User: How can an antibody grip a surface where greasy side chains sit among charged ones, on helices that end in a short tail? That is the problem at my site on a bacterial DUF1844 domain-containing protein.

Target: MENNDQLFIQLMYIFHSSAMVALGKLKNPATDKIERDLEQAKQSIDILEMLKEKTKGNLSPEMSGVLDKFLTELRLNFVDEKNKDLIGS

Starting Fv: VH: EVQLVESGGGLVQPGGSLRLSCAASGFTTEYYWTHWVRQATGKGLEWVSGIGATGSTYYPDSVKGRFTISRENAKNSLYLQMNSLRAGDTAVYYCARVIIDDYGSDKPKVVWGQGTTVTVSS VL: DIQMTQSPSTLSASVGDRVTITCRASQSISSKLAWYQQKPGKAPKLLIYKASNLASGVPSRFSGSGSGTEFTLTISSLQPDDFATYYCKQWKNGPTFGQGTKVEIK

Folding the sequences together gives this model.
């Protein structure tokens, strides 16, 4: 795996983790608490979507697959958390 | 326009089992939460299960361990497996779907089926 | 479980009346409350979500208010289509419904 590929993977994990923290799925490392901020989650998801668009045609199938998996997971979790804020089960 | 149709209700003895189905038709999206809600004759509404967009499942204590919600994406269908049925489970069972767009709308849309009747009696 | 108690259980009113229904939670639910309308033999219909927000397609004569433990559904001028049973529902912890308020013609 090339050095740029390794850096891109690190970047994807940074925003995936930021989104998961904001969705309340991981502890916030600054506060050591589970907290939600759906606006922040949306921003991190939007950045990953921007990365997908700007790298279209320039990612290996493996890296493109990881990015797609991250976006699907985060979008589904966002809907679940938004439902809890608007109208619960 | 999403439409929901429940089926699988009927008469069952105490201790028995039934599987309810909820079929969705029309345009659908993967961005939804869905529930089962029941209503005994002349009584109020009671939530009995939910399944989120991620597939996470939720139950009240009254049915936990006896009821299992699931879905089958290929058939656009939701199921409720009901085991160890009691007289107190007698009700009309509705499925309801809450639709939320990707990121934008704060106004949920809720679609209900017409209900299917479960009667638990000796 | 969080219990939801509605009052009154039954309310008689005339077309044009201002109708107020209350819902009390056994513990604070913040603003995690919805109001539903149900007519006999029909599935419920969402009126209000998050205590005060009007659902799509619901007439503006309906409004909701409150937070914490006390919540109110108001119909500013009752119409013939509004004779129904109304339920509140909390969703802070495993959702529970109030027992219902039947609004009847006087």
């Amino acid at each position: 795996m090339e050095n740029n590929d390794q850096l891109f993977i690190q970047l994807m994990y940074i925003f995936h983790s930021s989104a998961m923290v904001a969705l309340g799925k991981l502890k916030n490392p600054a506060t050591d608490k589970i907290e939600r901020d759906l606006e922040q989650a949306k921003q991190s998801i939007d950045i990953l979507e921007m990365l997908k668009e700007k790298t279209k045609g320039n990612l290996s199938p493996e890296m493109s697959g990881v990015l797609d998996k991250f976006l699907t997971e985060l979008r589904l979790n966002f809907v679940d958390e938004k439902n809890k804020d608007l109208i619960g089960s | 326009e999403v439409q929901l149709v429940e089926s699988g209700g009927g008469l069952v003895q105490p201790g028995g089992s039934l599987r309810l189905s909820c079929a969705a038709s029309g345009f659908t999206t993967e961005y939804y939460w869905t529930h089962w809600v029941r209503q005994a004759t002349g009584k109020g509404l009671e939530w009995v299960s939910g399944i989120g967009a991620t597939g996470s499942t939720y139950y009240p204590d009254s049915v936990k361990g006896r009821f299992t919600i699931s879905r089958e994406n290929a058939k656009n269908s939701l199921y409720l497996q009901m085991n160890s049925l009691r007289a107190g489970d007698t009700a009309v069972y509705y499925c309801a779907r809450v639709i939320i767009d990707d990121y934008g709308s704060d106004k949920p849309k809720v679609v209900w089926g017409q209900g299917t009747t479960v009667t638990v009696s000796s | 479980d969080i219990q939801m108690t509605q009052s009154p259980s039954t309310l008689s009113a005339s077309v044009g009346d201002r109708v107020t229904i209350t819902c009390r939670a056994s513990q604070s639910i913040s603003s995690k409350l919805a109001w539903y309308q149900q007519k006999p033999g029909k599935a419920p219909k969402l009126l209000i979500y998050k205590a005060s927000n009007l659902a799509s397609g619901v007439p503006s004569r309906f409004s909701g208010s409150g937070s914490g433990t006390e919540f109110t559904l108001t119909i500013s001028s009752l119409q013939p289509d509004d004779f129904a049973t109304y339920y509140c529902k909390q969703w802070k912890n495993g959702p529970t419904f109030g027992q219902g308020t039947k609004v009847e013609i006087k």

Model: It has to cover the nonpolar groups without stranding the polar ones. All the complexes here are modelled, and the binding outcomes are predicted from them, not measured. Binder residues carry HC or LC for heavy or light chain, unmarked residues are the target's, and numbering is sequential along each chain. Each mutant builds on the running best, which changes only when bettered.

User: HC Ala53 rests on Leu76 and Val79, and its backbone hydrogen-bonds to Asp80. Would HC A53L be worth keeping?

Model: No, predicted binding declines sharply. No reliable pose emerges, so the new contacts are unknown. Leucine may be too bulky this close to the helix.

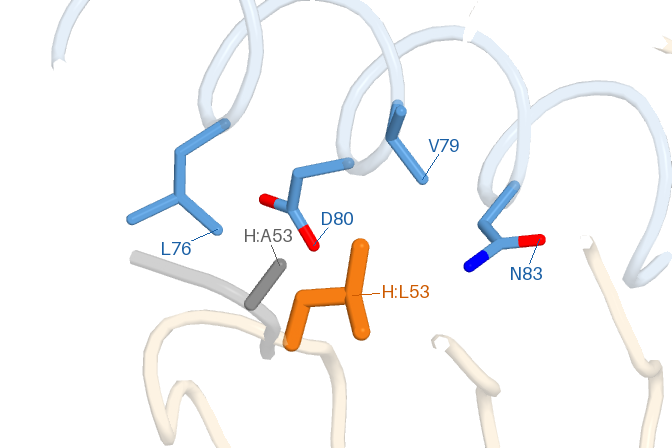
HC A53L, with the old side chain gray, the new one orange, and target Leu76, Val79, Asp80 and Asn83 blue. Dashes in these pictures mark polar contacts in a single prediction; the text goes by what most predictions agree on, which may be fewer bonds.

User: HC Tyr32 only grazes Val79. Would HC Y32P hurt the binder's grip?

Model: No, binding is expected to hold steady. Proline makes no lasting contact, and HC Tyr31 loses Arg75 and Val79, apparently at little cost.

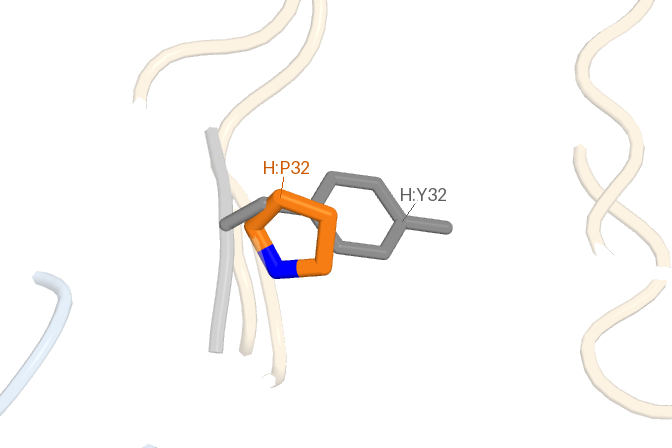
HC Y32P, with no target residue close enough to draw.

User: HC Asp101 has no stable target contact. Does the HC D101L mutant hold on more tightly?

Model: Seemingly not; its modelled grip stays similar. Leucine finds no partner either, which probably explains the indifference.

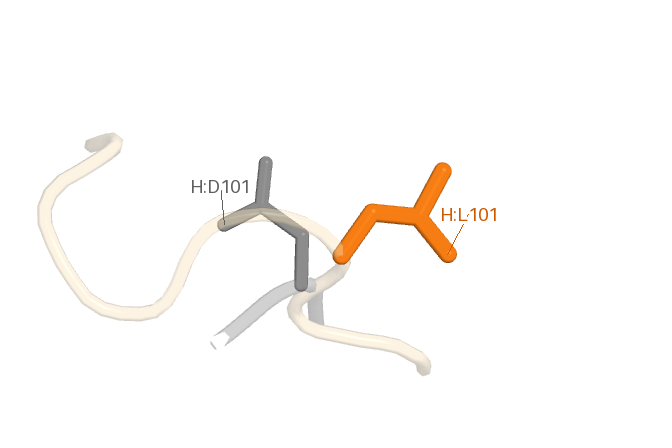
HC D101L, with no target residue in range.

User: HC Trp33 lies against Asp80, Asn83, Lys84 and Ser89. I need a binder at least as good as the running best. Does HC W33Q clear that bar?

Model: Yes, it is predicted to surpass it, and becomes the running best. Glutamine hydrogen-bonds to Asp80 and Asn83, although HC Thr54 stops packing against Asp80. An amide likely suits this polar patch better than a bulky indole.

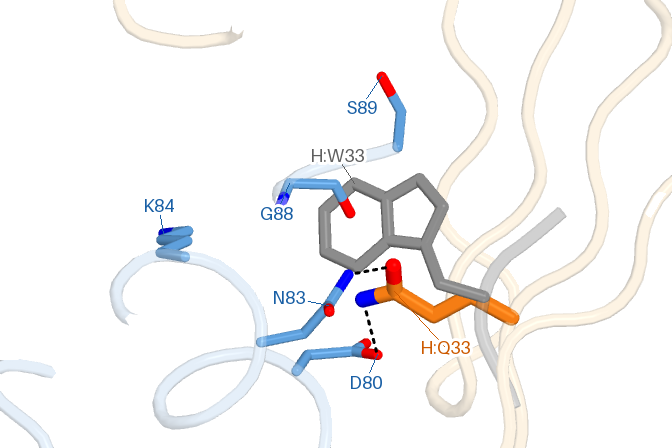
HC W33Q beside target Asp80, Asn83, Lys84 and Ser89.

User: LC Trp91 covers Leu86, Ile87 and Gly88 and hydrogen-bonds to the Lys84 backbone. Rank LC W91R against the running best: which binds more strongly?

Model: The running best, by a wide predicted margin. Arginine keeps only Ile87, while LC Tyr49 loses Ile87 and LC Lys50 loses Asp85. A flexible, charged side chain is probably a poor cover for this nonpolar stretch.

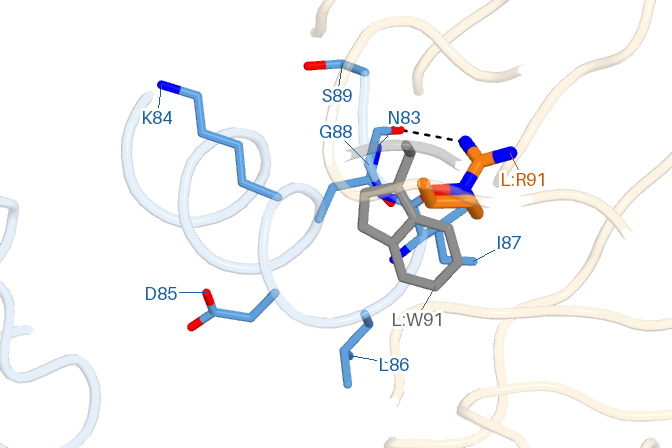
LC W91R with target residues Asn83 through Ser89.

User: HC Glu30 brushes Thr72 and Leu76, and LC Trp91 still holds Lys84 and Leu86 through Gly88. Would HC E30D + LC W91Y be worth adopting?

Model: Not especially; computed binding barely changes. HC Asp30 skims Leu76. Tyrosine touches the same four residues as tryptophan and hydrogen-bonds to the Leu86 backbone, so one aromatic ring seems to stand in for another.

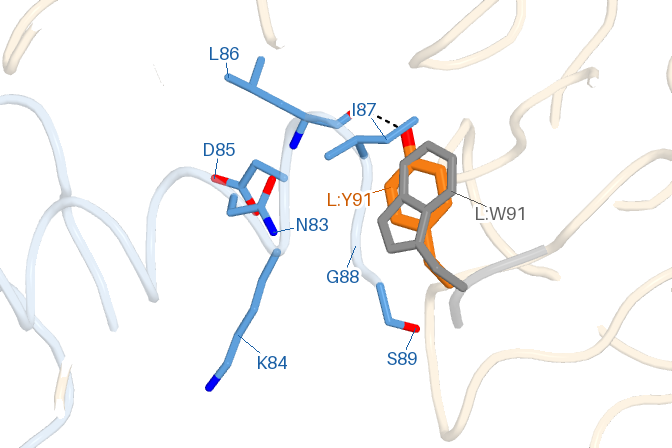
LC W91Y with target residues Asn83 through Ser89.

User: HC His35 sits against the terminal Ser89. Would HC H35T weaken the grip?

Model: No, it is predicted to improve it, and is carried forward. Threonine hardly reaches Ser89, but LC Leu46 now meets Ile87, and LC Lys50 forms a backbone-to-backbone hydrogen bond with Leu86. The smaller residue may let the tail settle against the light chain.

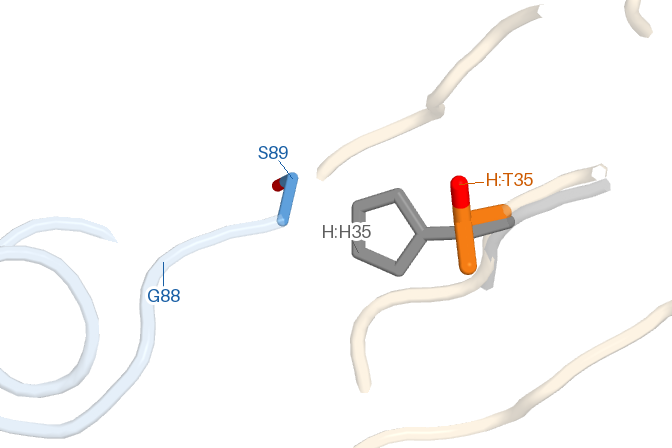
HC H35T near target Gly88 and Ser89.

User: LC Trp91 now packs against Lys84, Leu86, Ile87 and Gly88. Does the LC W91F mutant hold on more tightly?

Model: Seemingly yes, by prediction, making it the running best. Phenylalanine keeps those contacts and adds Asp85, while LC Lys32 gains a hydrogen bond to the Lys84 backbone. A compact, nonpolar ring probably fits more snugly.

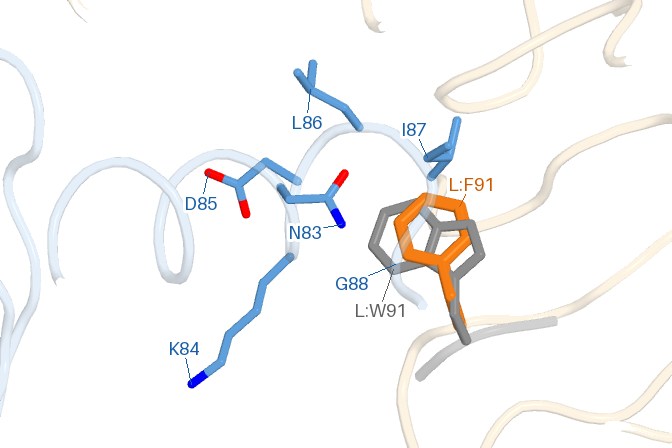
LC W91F with target residues Asn83 through Gly88.

User: HC Gly104 scarcely reaches Lys82. Is HC G104L at least as good as the running best?

Model: Yes, it matches it in predicted binding, without replacing it. Leucine meets Lys42, and the HC Ser105 backbone hydrogen-bonds to Lys82. The contacts don't explain why these additions bring no gain.

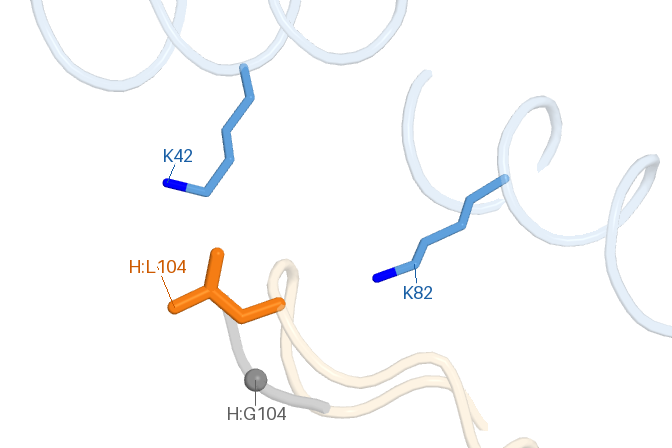
HC G104L near target Lys42 and Lys82.

User: HC Tyr31 leans on Arg75, Leu76 and Val79, and LC Phe91 spans Lys84 through Gly88. Which binds more strongly, HC Y31H + LC F91I or the running best?

Model: The running best is predicted to be stronger. Histidine keeps only Leu76, isoleucine loses Lys84 and Asp85, and the hydrogen bonds from LC Lys32 and LC Lys50 to the target backbone disappear. Both smaller residues cover less, so either could be responsible.

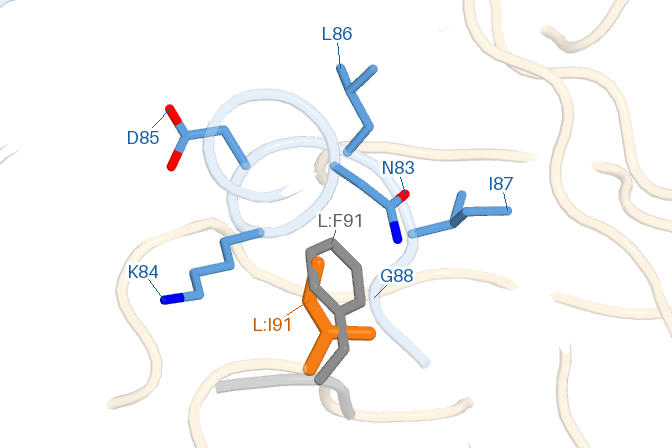
LC F91I with target residues Asn83 through Gly88.

User: HC Gly52 just brushes Asp80, and HC Val98 contacts Ile87. Would HC G52S + HC V98I be worth keeping?

Model: Yes, predicted binding improves, and both are kept. Serine hydrogen-bonds to Asp80, and isoleucine reaches Ser89 as well as Ile87, though HC Gln33 stops packing against Asp80. The gain could come from the new bond, the fuller packing or both.

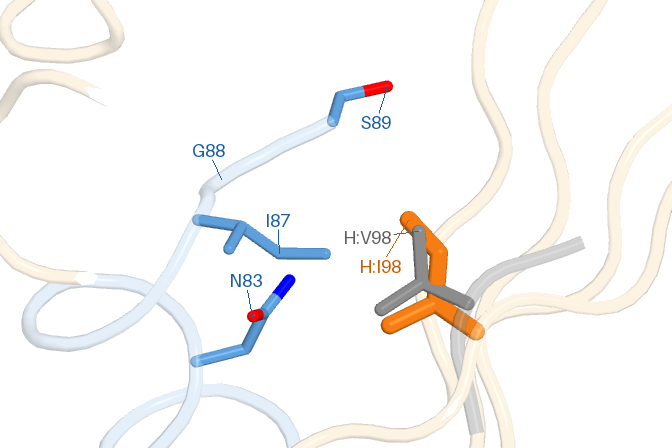
HC V98I beside target Asn83, Ile87, Gly88 and Ser89.

User: LC Lys32 forms a salt bridge with Asp85 and hydrogen-bonds to the Lys84 backbone. Would LC K32W hurt the grip?

Model: No, modelled binding holds steady. Tryptophan only grazes those residues. The lost polar links may be worth little because water competes for them.

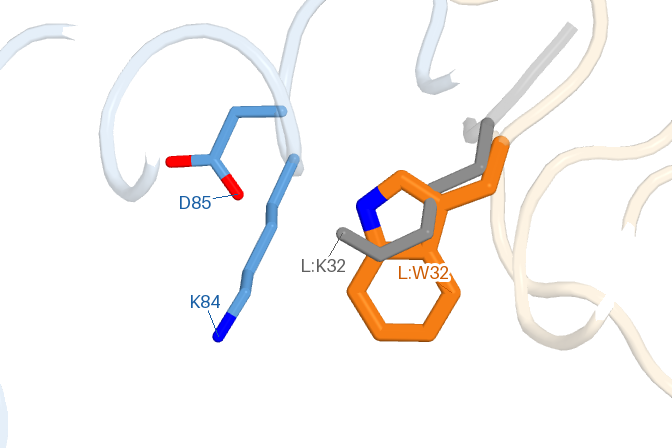
LC K32W near target Lys84 and Asp85.

User: HC Lys109 makes no persistent target contact. Does HC K109T tighten the hold?

Model: Seemingly not; the predicted grip is similar. Threonine doesn't engage the target either, and a new hydrogen bond from HC Tyr103 to Arg75 brings no evident benefit.

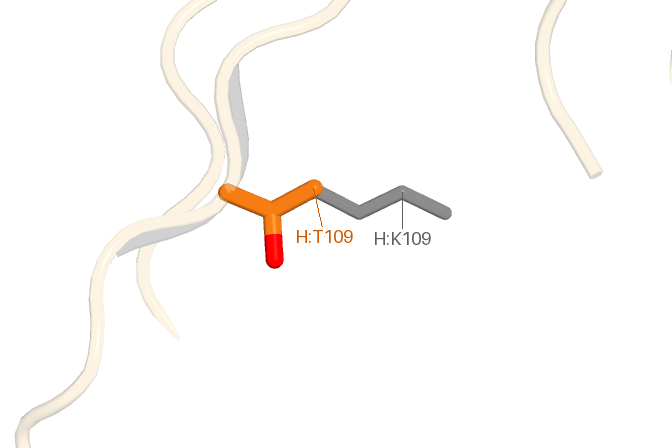
HC K109T, with no target residue near enough to show.

User: LC Lys50 lies against Asp85 and shares a backbone hydrogen bond with Leu86. Does LC K50E at least match the running best?

Model: No, its predicted binding falls far short. Glutamate has no steady contact, the pose shifts, HC Trp47 loses Ser89, and HC Gln33 loses its bond to Asn83. Repulsion between the new carboxylate and Asp85 is a plausible cause.

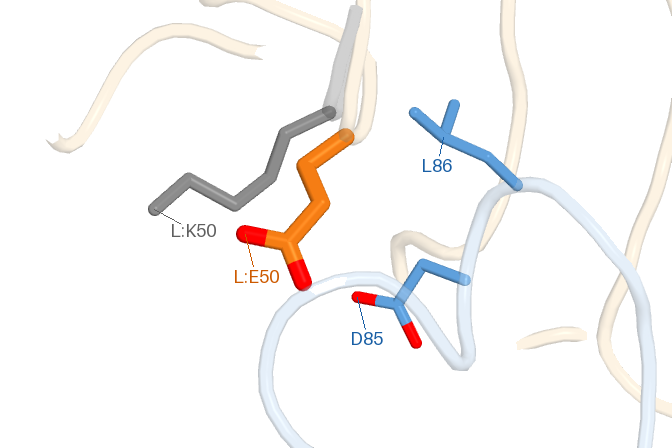
LC K50E near target Asp85 and Leu86.

User: HC Asp102 skims Phe78, while LC Lys32 bonds to Lys84 and Asp85. Which binds more strongly, HC D102Y + LC K32W or the running best?

Model: Neither; they look equivalent in the predictions. Tyrosine contacts Lys42, Ile45, Arg75 and Phe78 and hydrogen-bonds to Asp46, while tryptophan rests on Asp85. Since LC K32W alone is neutral, the tyrosine seems to add little despite its broad footprint.

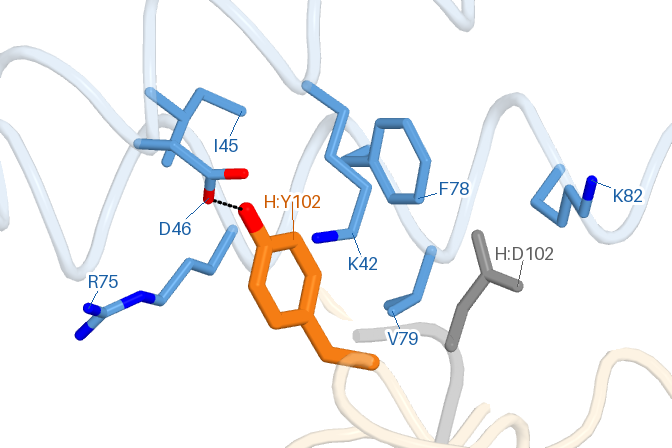
HC D102Y among target Lys42, Ile45, Asp46, Arg75 and Phe78.

User: HC Ile100 touches Val79, Lys82, Asn83 and Leu86, and HC Gly104 now has no steady partner. Would HC I100L + HC G104L be worth adopting?

Model: Yes, computed binding improves, giving a new running best. HC Leu100 keeps only Val79, while HC Leu104 meets Lys42 and Phe78 and hydrogen-bonds through its backbone to Lys82. HC Gln33 trades its bonds to Asp80 and Asn83 for one to the Gly88 backbone. HC G104L alone is neutral in an earlier background, so the pair may reseat the loop together, but HC I100L is untested alone.

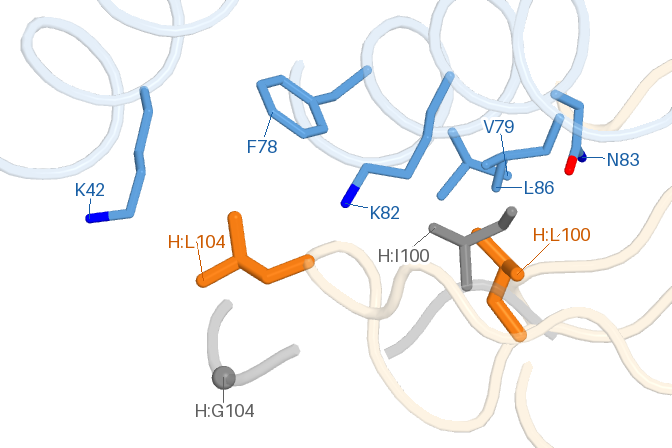
HC I100L + HC G104L with target Lys42, Phe78, Val79, Lys82, Asn83 and Leu86.

User: HC Tyr31 rests on Arg75, Leu76 and Val79. Would HC Y31F loosen the grip?

Model: No, binding is expected to stay level. Phenylalanine keeps all three contacts, suggesting the hydroxyl is dispensable, although LC Lys32 loses its bond to Lys84.

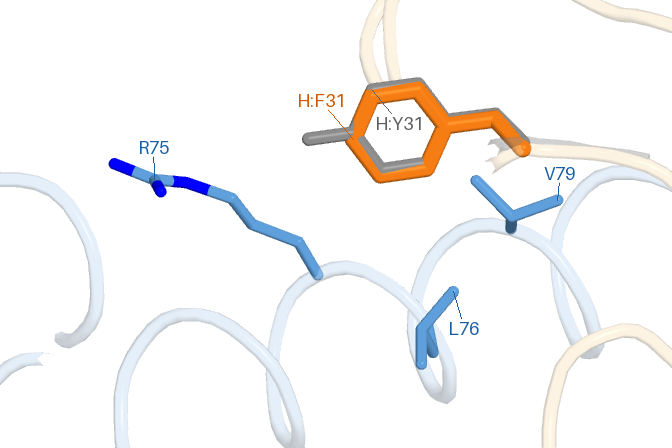
HC Y31F beside target Arg75, Leu76 and Val79.

User: HC Leu104 engages Lys42, Phe78 and Lys82, and LC Phe91 spans Lys84 through Gly88. Does HC L104G + LC F91W hold on more tightly?

Model: Seemingly not; its predicted grip loosens greatly. Glycine only brushes Lys42 and Lys82. Tryptophan hydrogen-bonds to the Lys84 backbone but gives up Asp85, while HC Gln33 loses its Gly88 bond and HC Trp47 loses Ser89. Both reversions may contribute, and their shares can't be separated.

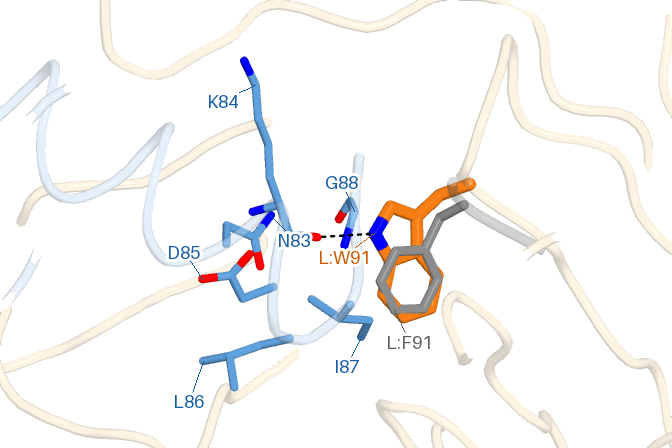
LC F91W with target residues Asn83 through Gly88.

User: Which design is best overall?

Model: The one carrying HC W33Q + HC H35T + HC G52S + HC V98I + HC I100L + HC G104L + LC W91F. It is predicted to bind far better than the start, with a confidently modelled interface.

Final Fv: VH: EVQLVESGGGLVQPGGSLRLSCAASGFTTEYYQTTWVRQATGKGLEWVSGISATGSTYYPDSVKGRFTISRENAKNSLYLQMNSLRAGDTAVYYCARIILDDYLSDKPKVVWGQGTTVTVSS VL: DIQMTQSPSTLSASVGDRVTITCRASQSISSKLAWYQQKPGKAPKLLIYKASNLASGVPSRFSGSGSGTEFTLTISSLQPDDFATYYCKQFKNGPTFGQGTKVEIK

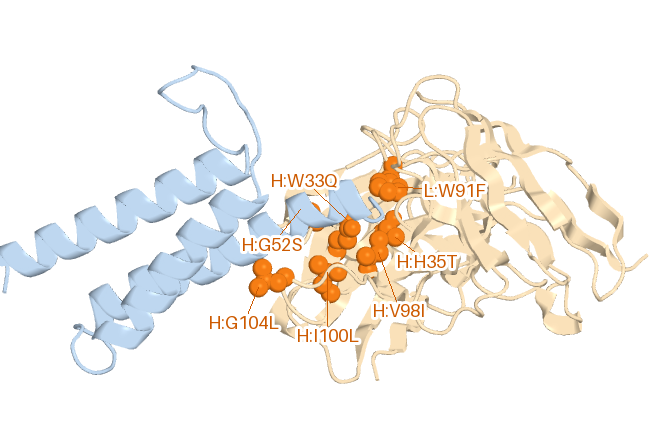
The final complex, with the target pale blue, the binder pale orange and side chains that differ from the start as orange spheres.

User: What does this target want from a binder?

Model: The predictions favor a close-fitting, largely nonpolar cradle for Leu86 through Ser89, built from LC Phe91, LC Leu46, LC Tyr49, HC Trp47, HC Ile98 and HC Pro108. Phenylalanine fares best at LC position 91, and threonine beats histidine at HC position 35.

Along the helix, they favor polar partners for polar residues: HC Gln33 beside Asn83, and the hydroxyls of HC Ser52 and HC Thr54 at Asp80. Val79 is covered by a small HC Ala53, HC Leu100 and tyrosine or phenylalanine at HC position 31. HC Tyr103 and HC Leu104 cover Phe78, while their backbones and HC Asp106 hold Lys82. The substitutions at HC positions 52, 98, 100 and 104 show gains only as pairs.

The predictions disfavor bulk at HC position 53, arginine at LC position 91, and an acid at LC position 50 near Asp85. Extra contacts alone, as with tyrosine at HC position 102, do not ensure better predicted binding.